Design review of a minibinder against the Nrd1 CID domain

The binder covers a mostly helical surface on the CID domain of Saccharomyces cerevisiae Nrd1. This surface runs from an acidic stretch near the amino terminus, across a short loop and the basic start of the following helix, to a patch where tyrosine, isoleucine and methionine lie among polar side chains.

Target sequence: MQQDDDFQNFVATLESFKDLKSGISGSRIKKLTTYALDHIDIESKIISLIIDYSRLCPDSHKLGSLYIIDSIGRAYLDETRSNSNSSSNKPGTCAHAINTLGEVIQELLSDAIAKSNQDHKEKIRMLLDIWDRSGLFQKSYLNAIRSKCFAMD

Starting design, a minibinder of 79 residues: SSAYERFSRDNFKWYEPPADPLGDYLFDVGQAVGTLIRRLARLFPATGGNPTDEQLRAVFDDFEARLRAAFREYLRNLQ

Computed backbone of the complex, before any changes:
Amino acid sequence: MQQDDDFQNFVATLESFKDLKSGISGSRIKKLTTYALDHIDIESKIISLIIDYSRLCPDSHKLGSLYIIDSIGRAYLDETRSNSNSSSNKPGTCAHAINTLGEVIQELLSDAIAKSNQDHKEKIRMLLDIWDRSGLFQKSYLNAIRSKCFAMD
Amino acid sequence: SSAYERFSRDNFKWYEPPADPLGDYLFDVGQAVGTLIRRLARLFPATGGNPTDEQLRAVFDDFEARLRAAFREYLRNLQ
């Protein structure tokens, strides 16, 4: 009952991003991330929602959708590194969440790069470097995107 | 949990721009009111029965806590 209300608030916060002109709010990203860390047991629902938002959001909002994925993804990554027992692919774990994101990140990046203006493309390029340094996704995934989407630049 | 602290340490500077602290505050207040309305509706079911004073107090205490948290976050975001 309490969890249902807080989950409804998570969904509404995520949906509210399309009403932001920039598609970006640090405060709302913080709320989403705090909720995700407090409810790892439902990570599959959370991850599905942020993937769906990234697929469906307006073109101008694609960068913001990747920032949401970055915040929750890197928060879950930090959680796996703080817990030596968390290397499982079982649902309801941070490791499972990161694996799910990794399965779709090339699709989401290709879409966002194709639909973003030049300013946002440069910020996506910077985000790839952050992910390389943090180890959020396999380097081969990110290198494939660089070759496919940025090599002609 | 340490979720908020890790998030604050590493991530906030990458999510520019533009801050709209008032818009974010009003959004938070709206969510607090929505939660209040949903919980009150569940305490007064169509089949009758009245909530206890303790049940009502708990709902309004939660509402107050949400409003206080929203205002504290607003102040943080004004810098």

All structures and binding outcomes here are computational estimates, and none has been measured.

In the starting model, the binder's third helix runs along the target from Asp5 and Asn9 to Arg28 and Lys31, while its second helix meets target Ile29, Tyr67 and Ile130. Each variant is built on and compared with the reference, meaning the best design so far.

Once p.Asp24Ser/p.Thr35Tyr/p.Arg42Asn is in the sequence, predicted affinity is far lower. All three positions lie on the third helix. In the reference, binder Asp24 forms a salt bridge with target Arg28 and a hydrogen bond with Ser25, binder Thr35 hydrogen bonds to target Asn9, and binder Arg42 pairs with target Asp5. The variant cannot be placed reliably on the target, so its contacts are unknown. Lost charge pairing and crowding by the tyrosine are both plausible causes, and they cannot be separated. The starting design remains the reference.

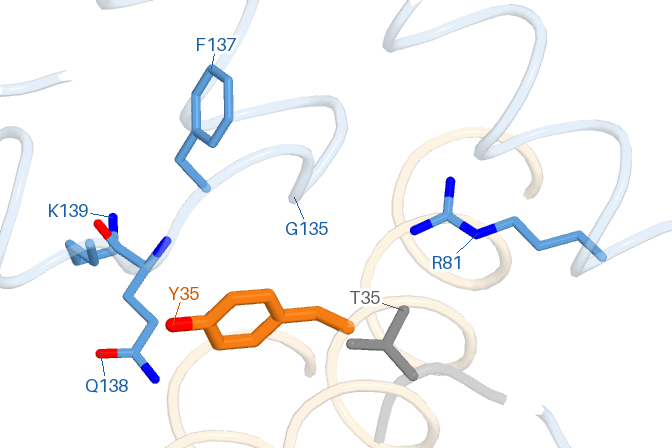
The p.Thr35Tyr site with the old binder laid onto the new pose, showing the old side chain in gray, the new in orange, and target Arg81, Gly135, Phe137, Gln138 and Lys139 in blue. In every panel, a dashed line is a polar contact in that particular model; only those that persist from model to model count as bonds in the text.

The p.Gln31Leu variant shows better predicted binding. On the third helix, binder Gln31 hydrogen bonds to target Thr13, Lys31 and the backbone of Asn9, whereas leucine keeps only the packing against Asn9. An amide must shed water to form such bonds, so they may be worth little here, and leucine may offer similar packing at less cost while favoring the helix. This variant becomes the reference.

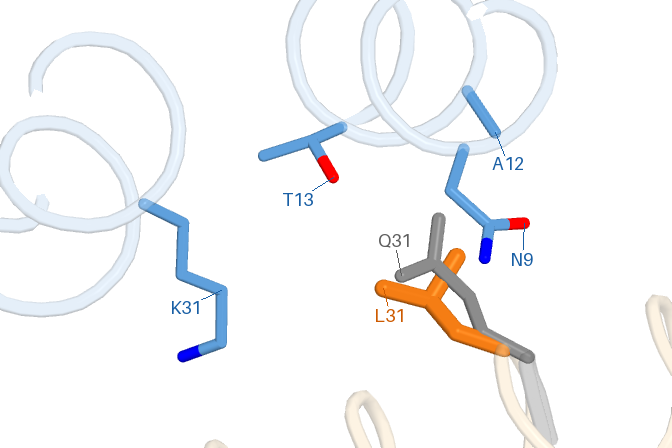
The p.Gln31Leu replacement beside target Asn9, Ala12, Thr13 and Lys31.

The modelled grip of the p.Phe12Val variant on the target neither tightens nor loosens appreciably. Binder Phe12, on the second helix, rests against target Ile29 in the reference, while the smaller valine finds no lasting partner. New contacts from the first helix to target Gly26, Leu37 and Ala75 may offset the loss. The replacement is not kept.

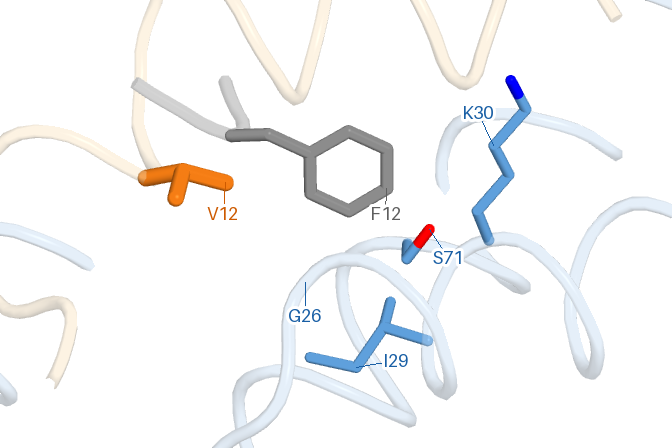
The p.Phe12Val replacement with target Gly26, Ile29, Lys30 and Ser71.

In the calculations, p.Ala3Glu/p.Phe7Leu/p.Phe12Asp seems to leave affinity intact. On the first helix, binder Ala3 only grazes target Glu79, and Glu3 holds no steady contact. Binder position 7 moves from target Ser71 and Arg74 to Met126, and position 12 trades packing on target Ile29 for a salt bridge with Lys30. The binder also shifts as a whole, apparently exchanging one arrangement for another of similar value. The reference stays.

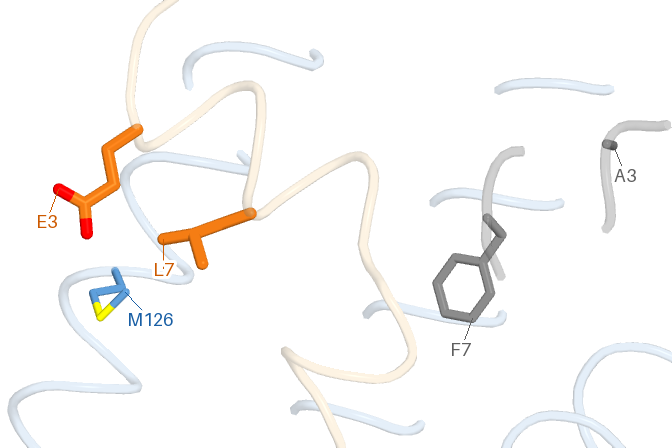
The p.Phe7Leu and p.Ala3Glu replacements with target Met126, the old binder laid onto the new pose.

For the binder in complex with the target, p.Tyr15Ile is predicted to be an affinity-reducing change. Binder Tyr15, on the second helix, lies against target Tyr67. Isoleucine still reaches Tyr67 and adds target Ile24, but the pose shifts. Hydrophobic contact alone therefore seems insufficient, and the site may prefer a flat ring with a hydroxyl, which in the starting model can hydrogen bond to target Asp70. Tyr15 is retained.

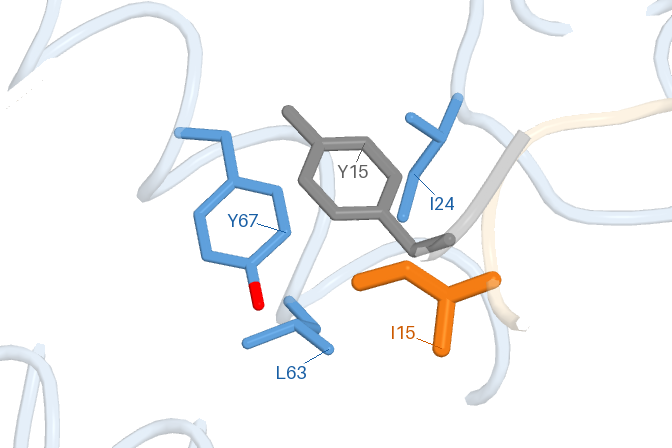
The p.Tyr15Ile replacement with target Ile24, Leu63 and Tyr67, the old binder laid onto the new pose.

Once p.Arg6Asn is in the sequence, affinity is expected to be essentially unchanged. Binder Arg6, on the first helix, forms a salt bridge with target Asp78, and asparagine makes no stable contact in its place. The bridge may contribute little, as is common for pairs open to water, or a hydrogen bond regained between binder Tyr15 and target Asp70 may compensate. The reference keeps Arg6.

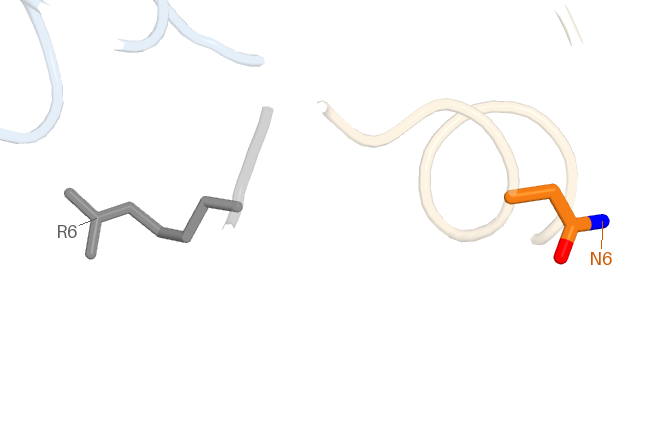
The p.Arg6Asn replacement with the old binder laid onto the new pose and no target residue near enough to draw.

The p.Tyr4Gln/p.Phe7Asn/p.Leu31Thr variant shows much poorer computed binding. In the reference, binder Tyr4 lies across target Lys30, Thr33 and Leu37, and binder Phe7 meets target Ser71 and Arg74. Neither polar replacement holds a contact, and the pose moves. Binder Thr31 still touches target Asn9, but threonine is less hydrophobic than leucine and less suited to a helix. Reduced nonpolar packing is a likely cause, although no single position can be blamed. The variant is dropped.

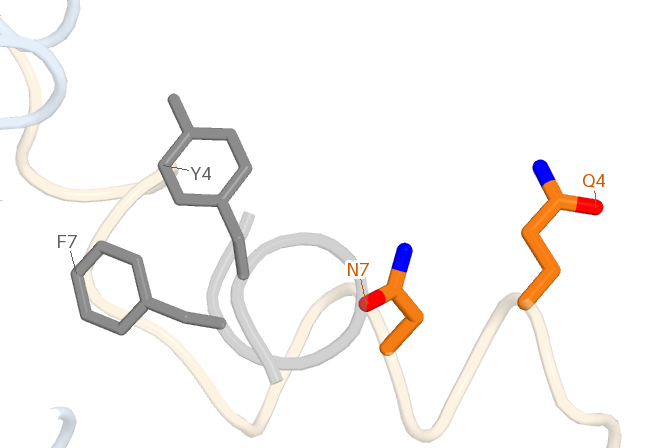
The p.Tyr4Gln and p.Phe7Asn replacements with the old binder laid onto the new pose and no target residue within drawing range.

The predicted grip of the p.Phe7Leu/p.Arg38Ser/p.Arg66Lys variant loosens. Binder Leu7 still finds packing, on target Thr33 and Ser71. Binder Arg38, on the third helix, pairs with target Asp5, hydrogen bonds to Asn9 and leans on Gln8, whereas serine scarcely reaches Asp5 and Gln8. On the fourth helix, Lys66 keeps the charge of Arg66 but loses its salt bridge to target Asp6. Since Leu7 is tolerated in an earlier combination, the lost arginines are the likelier cause. None of these replacements is adopted here.

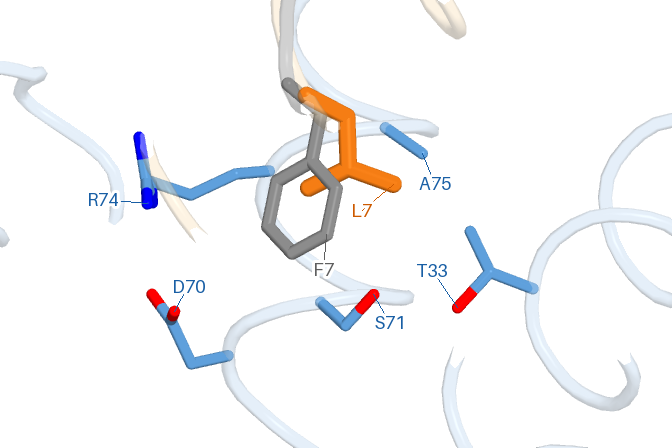
The p.Phe7Leu replacement with target Thr33, Asp70, Ser71, Arg74 and Ala75.

As modelled, p.Phe7Leu/p.Asn11Leu/p.Phe12Ala seems to leave affinity about where it is. Binder position 7 leaves target Ser71 and Arg74 for Ile130. On the second helix, Leu11 settles against target Ser71 where Asn11 only brushes Arg74, and Ala12 touches target Lys30 where Phe12 meets Ile29. Packing appears to be redistributed without net gain, and the reference stands.

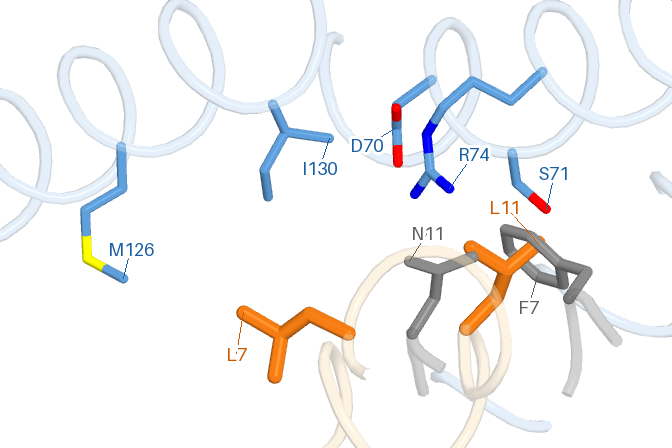
The p.Phe7Leu and p.Asn11Leu replacements with target Asp70, Ser71, Arg74, Met126 and Ile130, the old binder laid onto the new pose.

For the bound complex, p.Glu16Asn is computed to be an affinity-enhancing change. Binder Glu16 sits in the loop between the second and third helices and only skims target Gly26 and Ser27. Asparagine has no persistent contact, so the contacts do not explain the gain. A shorter side chain may simply suit this loop better. Asn16 joins Leu31 in the new reference.

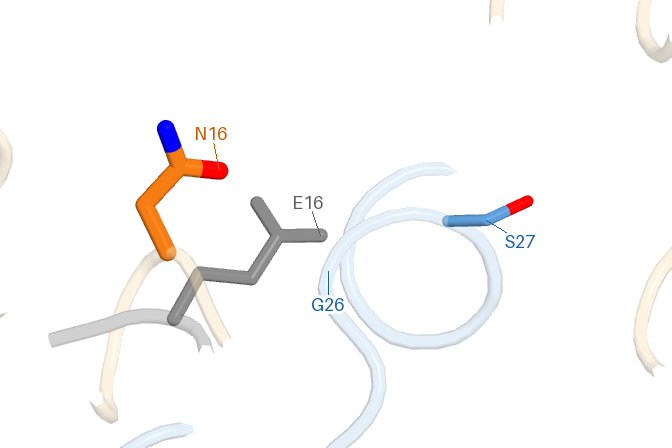
The p.Glu16Asn replacement near target Gly26 and Ser27.

Once p.Phe7Leu/p.Trp14Phe/p.Phe27His is in the sequence, predicted affinity is slightly higher. Binder Phe7 lies on target Ile130 in the current reference, and Leu7 lies on Arg74. On the second helix, Trp14 makes only glancing contact with target Tyr67, while the smaller Phe14 nestles among Tyr67, Met126, Leu127 and Ile130. On the third helix, His27 keeps the packing of Phe27 against target Thr13 and Arg28, loses Ser16, and adds a hydrogen bond to Thr13. A better-fitting ring at the hydrophobic patch and a polar ring at the polar site could each help, but neither is isolated. All three replacements are carried forward.

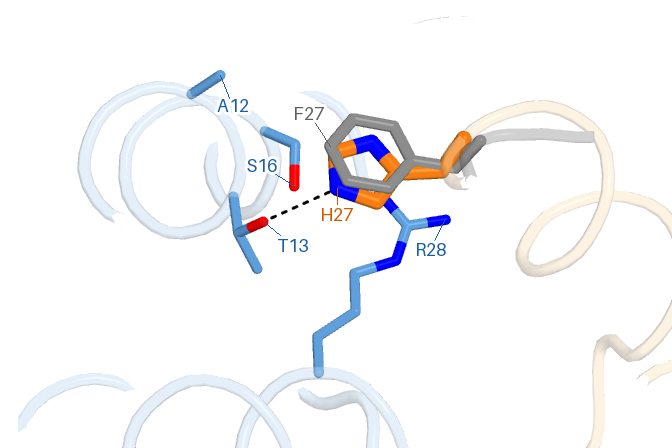
The p.Phe27His replacement with target Ala12, Thr13, Ser16 and Arg28.

The p.Pro18Asn variant shows roughly unchanged binding in the prediction. Binder Pro18, in the loop, touches target Ser22, and asparagine gives up that contact while the first helix rearranges its own. Neither the contact nor the rigidity of proline appears essential. The reference is left as it is.

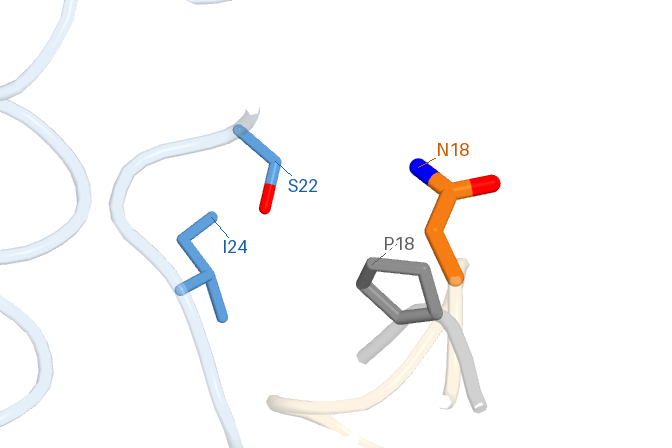
The p.Pro18Asn replacement near target Ser22 and Ile24.

The grip of the p.Asn11Leu/p.Asn16Asp/p.Pro18Asn variant is predicted to tighten. Binder Asn11 hydrogen bonds to target Arg74 in this reference, whereas Leu11 hardly reaches it, and Asn18 again loses target Ser22. Binder Asp16, unlike Asn16, fits against target Ile24 and Ser25 and hydrogen bonds to the backbone of Gly26. A short carboxylate suits the exposed backbone amides at the start of a helix, which makes Asp16 a plausible source of the gain, especially as Asn18 alone is neutral. It is not tested separately, however. The whole variant becomes the reference.

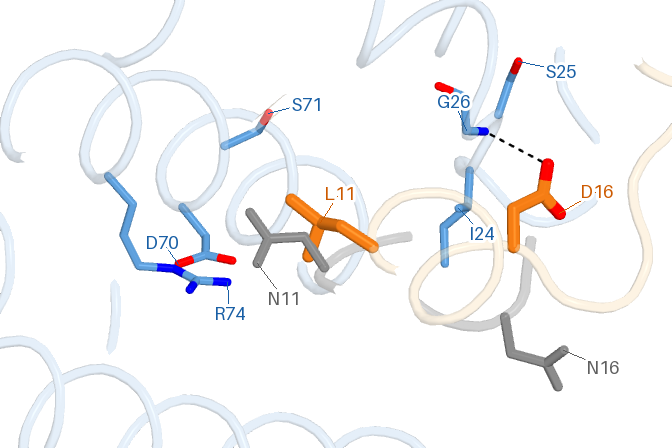
The p.Asn11Leu and p.Asn16Asp replacements with target Ile24, Ser25, Gly26, Asp70, Ser71 and Arg74.

The replacement p.His27Gln seems to diminish computed affinity. Binder His27 both packs against and hydrogen bonds to target Thr13. Glutamine stays on target Arg28 and reaches Ser16, but lets go of Thr13. Phenylalanine and histidine both cover that threonine, suggesting that a ring fits here better than a flexible amide. His27 is retained.

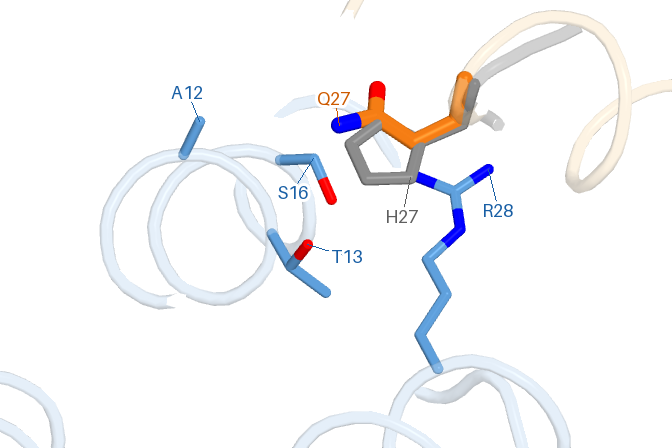
The p.His27Gln replacement with target Ala12, Thr13, Ser16 and Arg28.

The best design overall is p.Phe7Leu/p.Asn11Leu/p.Trp14Phe/p.Glu16Asp/p.Pro18Asn/p.Phe27His/p.Gln31Leu. It is predicted to bind far better than the starting design, and its interface is modelled with confidence.

Final sequence: SSAYERLSRDLFKFYDPNADPLGDYLHDVGLAVGTLIRRLARLFPATGGNPTDEQLRAVFDDFEARLRAAFREYLRNLQ

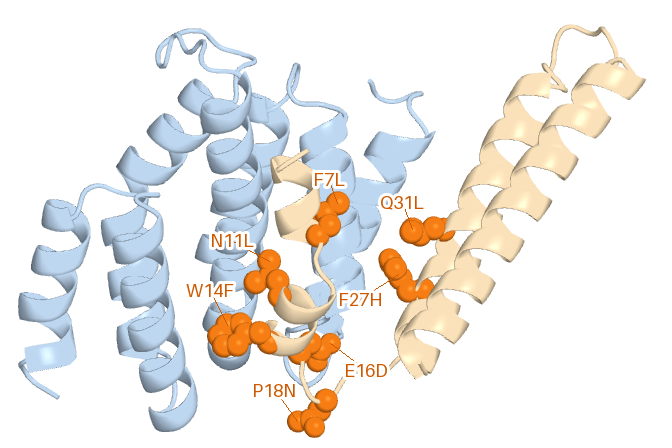
The whole final complex, with the target in pale blue, the binder in pale orange and the side chains that differ from the start as orange spheres.

The predictions favor a binder that matches the charges along this surface. Binder Arg38, Arg39 and Arg42 face target Asp5, binder Arg66 faces target Asp6, and binder Asp24 and Asp28 pair with target Arg28 and Lys31, respectively. Between these charged groups, the models prefer leucine at binder position 31, against target Asn9, and a ring such as histidine at position 27, against target Thr13 and Arg28. Around target Tyr67 they favor tyrosine at binder position 15 and, more tentatively, phenylalanine at 14. At binder position 16 they favor a side chain shorter than glutamate, with aspartate able to engage the backbone of target Gly26. Binder positions 6, 12 and 18 appear tolerant.

The predictions argue against isoleucine at binder position 15 and glutamine at 27. On the evidence of combined replacements only, they also discourage stripping charges from the third helix, putting a bulky ring at position 35, and making positions 4, 7 and 31 polar together.